Q: The target is the HTH-type transcriptional regulator PuuR: MRVEEYIPLRITELCEKRGYTKYRLSQLTDMSQTALANIINQKSVPTVVTLERICKAFGITLAQFFTEDGGRLNLTEEQNETLEIWDGLETKEREIFLSFIRSLKK

The starting nanobody is: QVQLVETGGGLVQAGGSLRLSCATSGFTSRPLLSGWYRQAPGKERELVASIDIRGRTKYADSVKGRFTISRDNAKNTISLEMNSLKPDDTAVYYCNIHTSNPFSGGNWGQGTQVTVSS

Computed backbone of the complex, before any changes:
Amino acid sequence: MRVEEYIPLRITELCEKRGYTKYRLSQLTDMSQTALANIINQKSVPTVVTLERICKAFGITLAQFFTEDGGRLNLTEEQNETLEIWDGLETKEREIFLSFIRSLKK
Amino acid sequence: QVQLVETGGGLVQAGGSLRLSCATSGFTSRPLLSGWYRQAPGKERELVASIDIRGRTKYADSVKGRFTISRDNAKNTISLEMNSLKPDDTAVYYCNIHTSNPFSGGNWGQGTQVTVSS
Repeated sequence: MRVEEYIPLRITELCEKRGYTKYRLSQLTDMSQTALANIINQKSVPTVVTLERICKAFGITLAQFFTEDGGRLNLTEEQNETLEIWDGLETKEREIFLSFIRSLKK
Repeated sequence: QVQLVETGGGLVQAGGSLRLSCATSGFTSRPLLSGWYRQAPGKERELVASIDIRGRTKYADSVKGRFTISRDNAKNTISLEMNSLKPDDTAVYYCNIHTSNPFSGGNWGQGTQVTVSS
């Protein structure tokens, strides 16, 4: 679906999950209820800065706004383990890891 | 694992009715937008009807007044009631669900054939 359609639907979903009214969201974002209604009714598309402010009111990042809970990276369990190992490696260890993996591709 | 299974297709005479059902499973979040699409041979897939998280519906002009989309969140099903069917309604019908990932293009079923004879 197009992003301008997604944004109001995602905001509606987040409001339902949090139990927020439009009024409560206007207080948390310091936005007028009219400005929020225009976004929710697809009459305006928020700027990225405005959207980030809305996300902050929900306690999520801008990336989380565009990603399902559990975030789509389509990683297998083994791939997730590889990333966790990578994150714990020092720079020199990462260089060795990459060199080894590259040698296997051929 | 996300699954969508369409049922209720078949052969029907013009003026007849069919009810399509889409059983959904494996979703971790509530659908933001659910819909029925159709594709006739040699044509592009087109939107037939949609229902969003707020319960708002949209219909293609060619089906307005004849088709009704509905959703049962408790049963995880999306239905399309099709009345006053016309030969031009002949197509493969697909259900589609969008969740909170706009980049996936949605989740599609394998489709069910609807054939309307004159």

A: All structures and outcomes here are computed predictions, with no experimental check behind them.

Q: Numbering each chain sequentially, the first candidate has R54A in the binder's CDR2 and P102G in CDR3. How does it fare?

A: It ranks far better and becomes the reference, the design that further replacements build on. The starting nanobody cannot be placed reliably on the target, whereas G102 now forms a backbone-to-backbone hydrogen bond with target F66. Binder A54 makes no consistent contact. Proline lacks a backbone NH and restricts the chain, so removing it may permit this pairing, but the two replacements' effects cannot be separated.

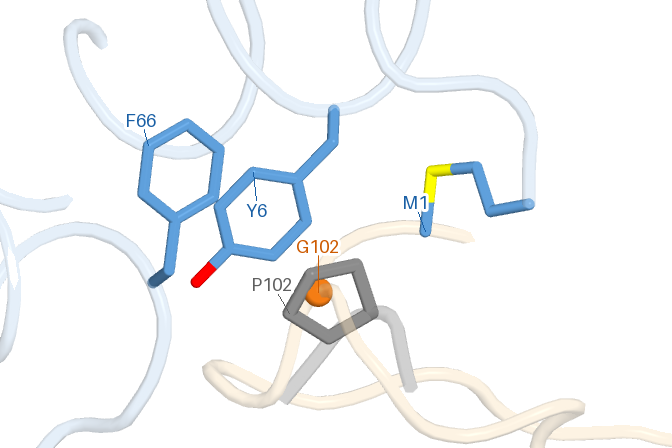
Binder P102G beside target M1, Y6 and F66, with the old residue gray, the new one orange and the target blue. Each close-up shows one of several predicted models, with close polar atoms joined by dashes; the discussion ignores those that don't recur across predictions.

Q: What about G102F at that same CDR3 position?

A: This ranks better and is the new reference. F102 keeps the backbone bond and adds packing against target R2, V3, Y6 and F66. The ring probably covers a largely nonpolar patch that glycine leaves bare. Nearby, binder S100 trades a hydrogen bond to target R10 for a backbone hydrogen bond to target Y6.

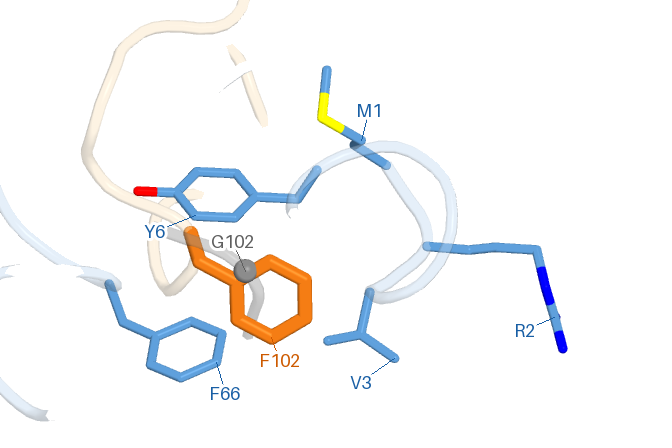
Binder G102F with target M1, R2, V3, Y6 and F66.

Q: And S100P with N101S, just before it in the loop?

A: The pair ranks about the same, so the reference stays. P100 loses the bond to target Y6, keeps its contact with R10 and backbone pairing with E68, and adds packing on E68. Binder residue 101 only grazes target Y6, F66 and T67 either way. Hydrogen bonds appear from binder T28 to target E68 and binder S29 to target K17, without a net benefit.

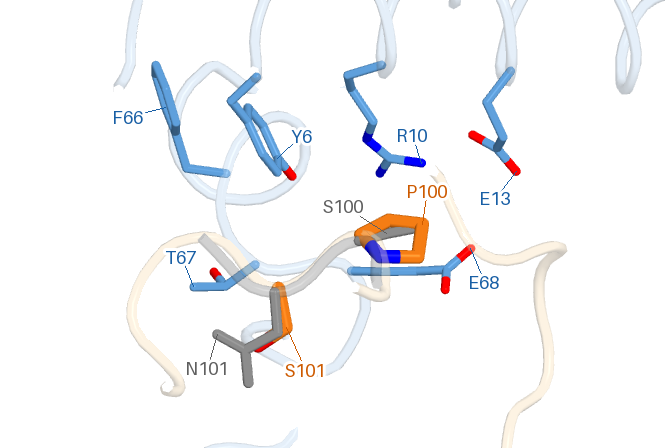
Binder S100P and N101S with target Y6, R10, F66, T67 and E68.

Q: What does T57I do in CDR2?

A: It leaves the ranking essentially unchanged and is not kept. Neither side chain has a lasting contact with the target, which probably explains the indifference.

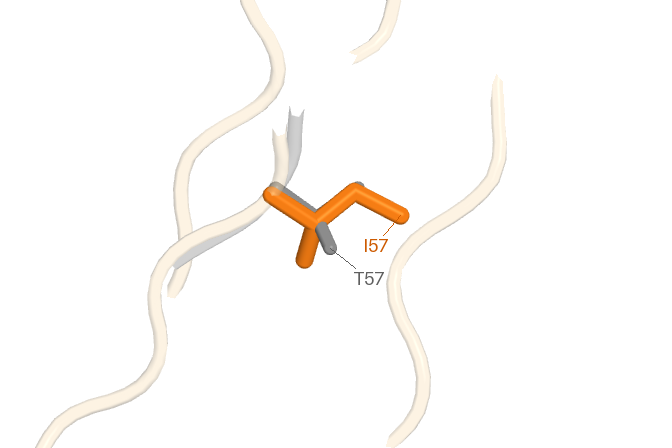
Binder T57I, with no target residue near enough to draw.

Q: How does S100E, an acidic side chain in CDR3, compare?

A: It ranks worse. E100 gains a salt bridge with target K17, and binder T28 a hydrogen bond to target E68. However, the new carboxylate sits near the target's acidic E13 and E68, and serine's backbone pairing with E68 disappears. Repulsion and the lost pairing plausibly outweigh the gains.

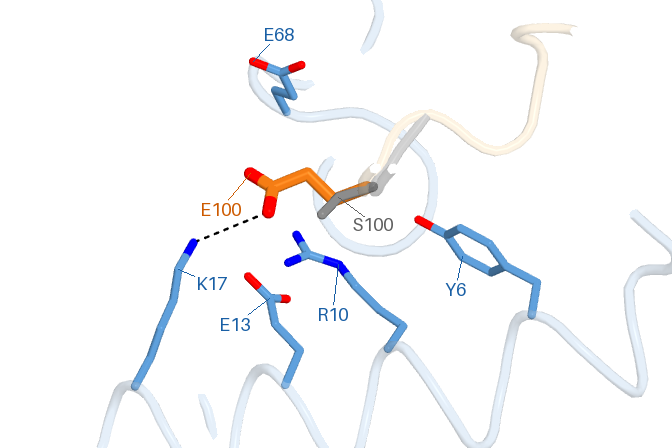
Binder S100E among target Y6, R10, E13, K17 and E68.

Q: Over in CDR1, what comes of L33V?

A: The candidate ranks level with the reference, so leucine stays. Both side chains rest against target M1, suggesting that this contact does not need leucine's extra length.

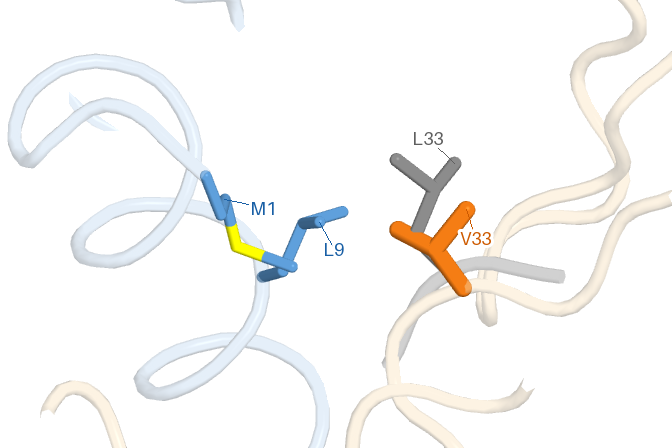
Binder L33V near target M1 and L9.

Q: Suppose I53F in CDR2 is combined with F102L in CDR3?

A: That ranks worse. Binder I53 lies against L9, T12 and E13 on a target helix, while F53 gives up L9 and reaches E16. Binder L102 keeps the backbone bond and the packing on target V3, Y6 and F66, but loses R2. Binder L32 also loses contact with target R10. Either replacement could be disturbing the fit.

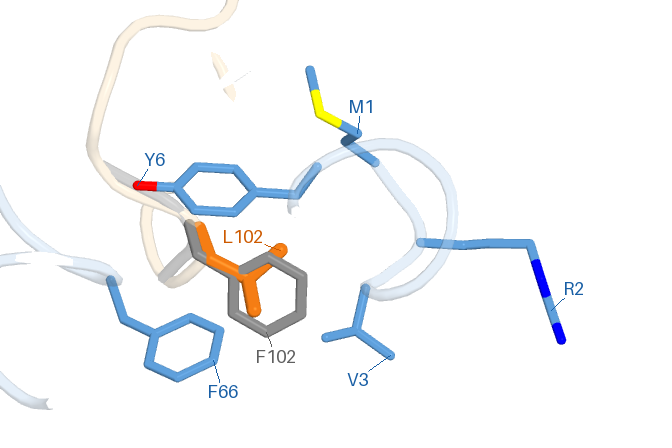
Binder F102L with target M1, R2, V3, Y6 and F66.

Q: What about L33W in CDR1 with S100T in CDR3?

A: There is no real change in rank, and neither is carried forward. Tryptophan meets target M1, as leucine does. T100 retains serine's contacts, adding packing on target E13 and a hydrogen bond to target E68. The added contacts bring the pair no evident advantage.

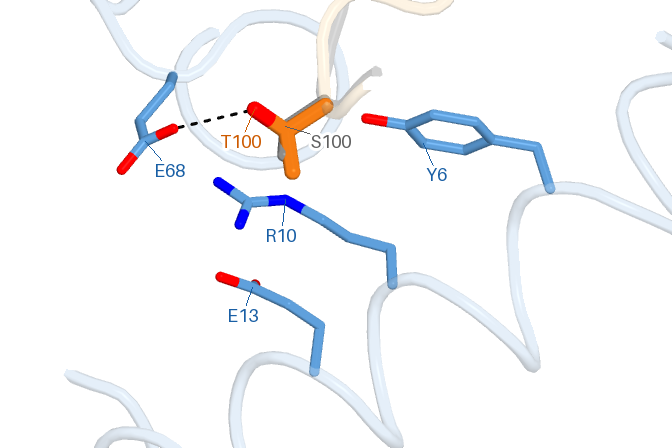
Binder S100T with target Y6, R10, E13 and E68.

Q: How do R56L in CDR2 and S100K in CDR3 fare together?

A: They rank worse. Binder R56 brushes target L9, I40 and N41, and leucine loses those light contacts. K100 keeps serine's backbone bonds and forms salt bridges with target E13 and E68, but approaches the target's positive R10 and K17. As with glutamate, a charge here finds both partners and repelling neighbours. That may be the cost, though R56L could contribute.

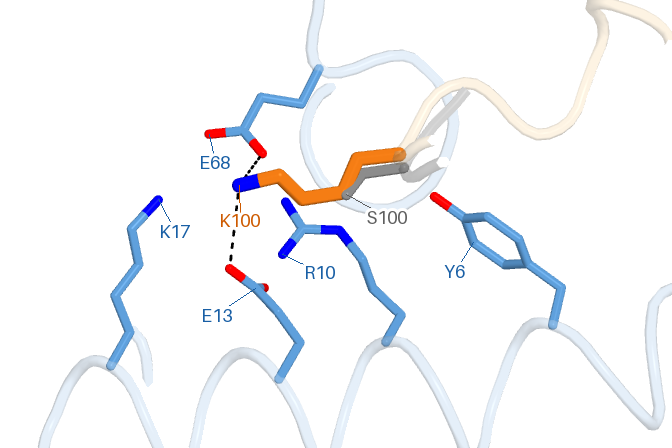
Binder S100K among target Y6, R10, E13, K17 and E68.

Q: And T99I in CDR3?

A: It ranks much like the reference, which stands. Either residue only skims target Y6. Binder S29 gains a hydrogen bond to target K17 while binder S100 loses its bond to target Y6, changes that may offset each other.

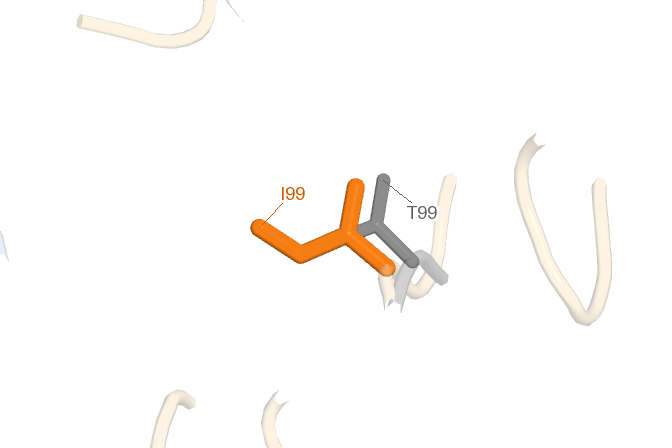
Binder T99I, with no target residue within drawing range.

Q: What happens with L33Q in CDR1 and N101K in CDR3?

A: This candidate ranks worse. Q33 preserves the contact with target M1. Binder K101 lies against target E68, replacing asparagine's faint contacts with Y6, F66 and T67. Since position 33 tolerates other side chains, lysine is the likelier cause, but it is not isolated and the contacts do not explain the drop.

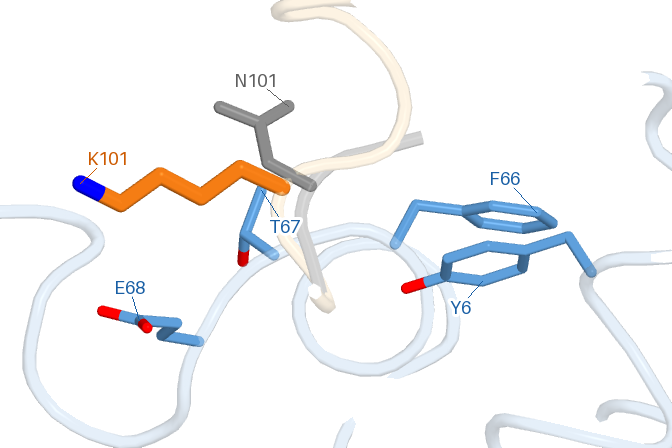
Binder N101K with target Y6, F66, T67 and E68.

Q: What does S100P do by itself?

A: It ranks better and becomes the reference. Proline gives up serine's bond to target Y6, but packs against both R10 and E68 and holds the backbone pairing with E68. Binder S29 gains a hydrogen bond to target K17, while binder F102 loses contact with target R2. The uncharged ring may steady the loop in a suitable shape. The earlier candidate that also carries N101S shows no gain, suggesting that serine at 101 cancels the benefit.

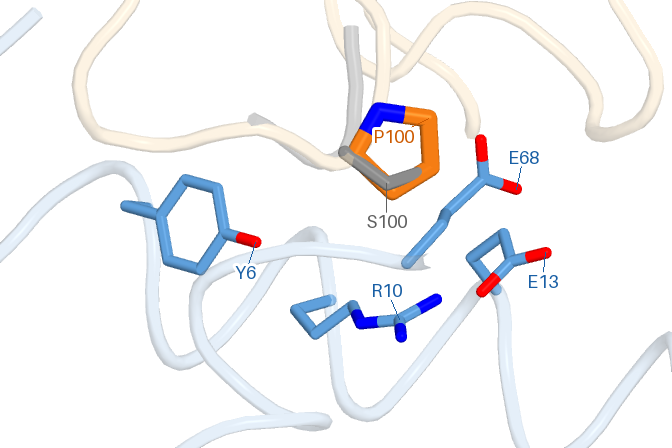
Binder S100P with target Y6, R10, E13 and E68.

Q: With P100 in place, how does the neighbouring N101L do?

A: It ranks worse. Leucine presses against target T67 and E68, where asparagine only brushes Y6, F66 and T67, and binder F102 regains target R2. Added packing does not account for a decline. Asparagine may instead support the loop's shape, which would also fit the serine and lysine results.

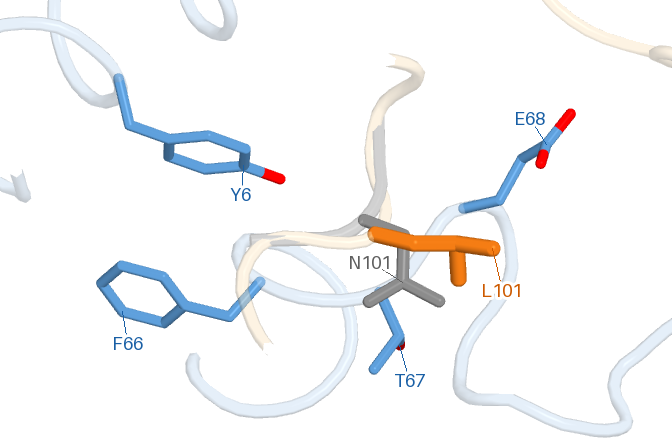
Binder N101L with target Y6, F66, T67 and E68.

Q: Further along CDR3, what about F103Y?

A: The ranking hardly moves, and phenylalanine stays. With the added hydroxyl, the ring contacts target T67 instead of F66, and binder F102 again touches target R2. This looks like an even exchange.

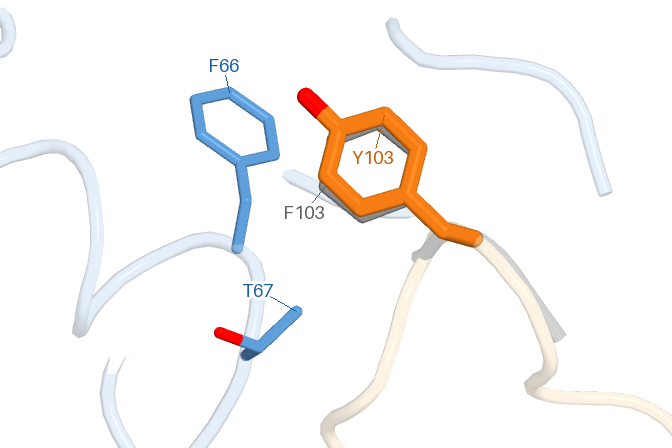
Binder F103Y beside target F66 and T67.

Q: How does L33S, a small polar residue in CDR1, compare?

A: It ranks about the same and is not adopted. Leucine's packing on target M1 gives way to glancing contacts with M1 and L9, while binder K58 gains a salt bridge with target E5. The bridge may compensate, or the packing may matter little.

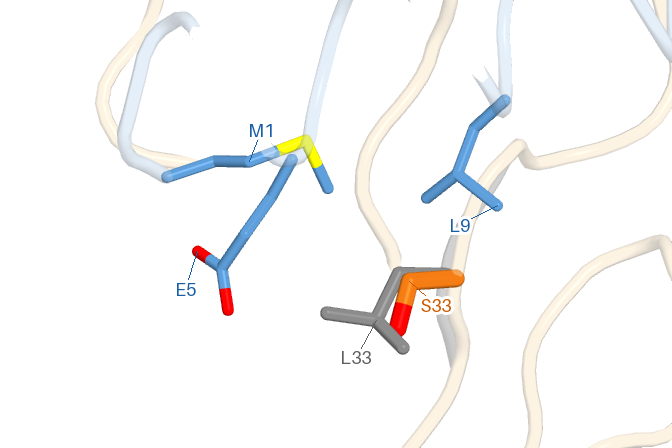
Binder L33S with target M1, E5 and L9.

Q: What is the effect of P100V in CDR3?

A: Valine ranks worse. It makes the same contacts with target R10 and E68 as proline, and binder F102 regains target R2, but binder S29 loses its hydrogen bonds to target K17 and E68. Proline's advantage may therefore lie in how it positions the loops.

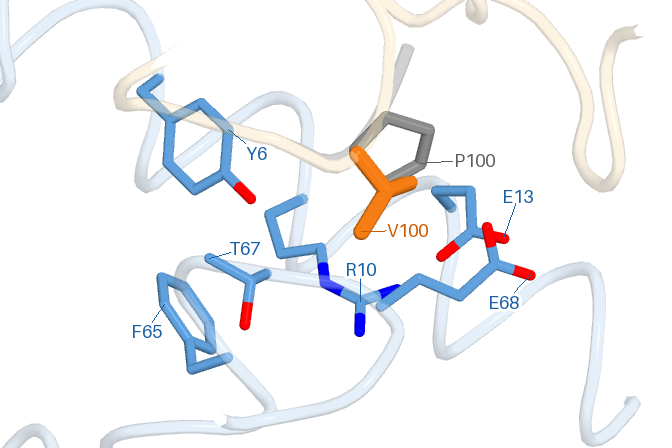
Binder P100V with target Y6, R10, E13, F65, T67 and E68.

Q: And P100S together with S104A, also in CDR3?

A: The combination ranks worse. S100 forms hydrogen bonds with target Y6 and E13 and keeps the backbone pairing with E68, but loses proline's packing there. Binder S29 loses its bond to target K17, while binder F102 regains target R2. Binder residue 104 has no stable contact in either form, so losing proline is the likely cause, in line with the result for S100P alone.

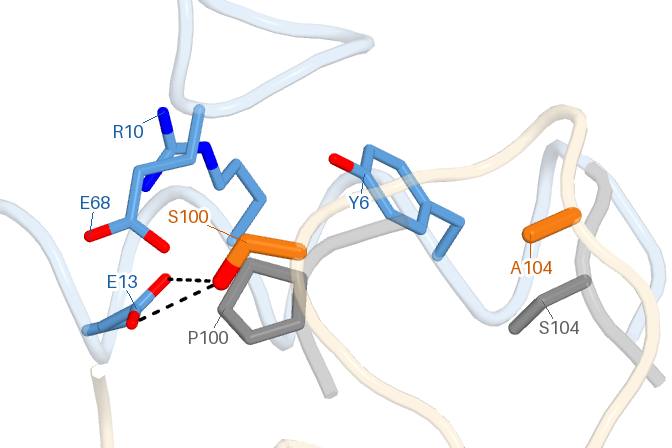
Binder P100S and S104A, with target Y6, R10, E13 and E68.

Q: Which design ranks best overall?

A: The one carrying R54A, S100P and P102F relative to the start. It ranks far better than the starting nanobody, and its predicted interface is moderately confident.

Its sequence is: QVQLVETGGGLVQAGGSLRLSCATSGFTSRPLLSGWYRQAPGKERELVASIDIAGRTKYADSVKGRFTISRDNAKNTISLEMNSLKPDDTAVYYCNIHTPNFFSGGNWGQGTQVTVSS

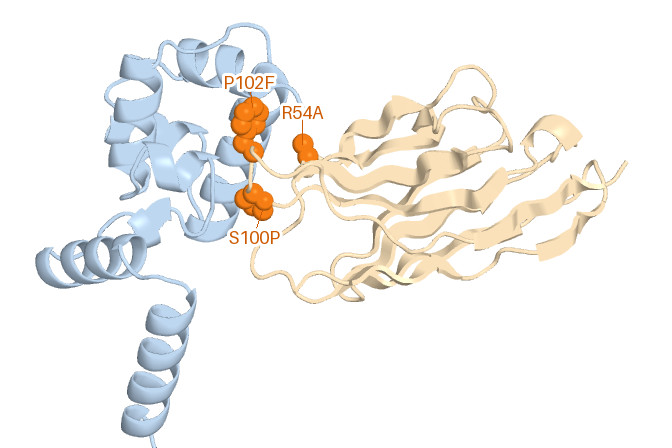
The whole complex, with the target pale blue, the binder pale orange and side chains that differ from the start as orange spheres.

Q: What does this target want from a binder?

A: The predictions favor a CDR3 whose backbone pairs with target F66 and E68. On the binder, they favor phenylalanine at 102 to cover target V3, Y6 and F66, rigid, neutral proline at 100 against target R10 and E68, and asparagine between them despite its faint contacts. Either phenylalanine or tyrosine serves at 103.

Around this core, the binder's hydrophobic L32 and I53, along with D52, lie on the target helix bearing L9 and E13, and binder H98 meets target M1. Binder T28, S29 and R30 supply polar contacts to the target's charged E68, K17 and E16. None of these positions is varied alone, so their importance is inferred from the modelled structure. Binder position 33 accepts varied side chains, and 57 and 99 accept isoleucine without benefit.

The predictions argue against a charge at binder position 100, where the target presents both signs, against leucine and probably lysine at 101, and against combining I53F with F102L. Extra contacts alone are a poor guide here, and they appear to help only when the loop's shape and backbone pairing are preserved.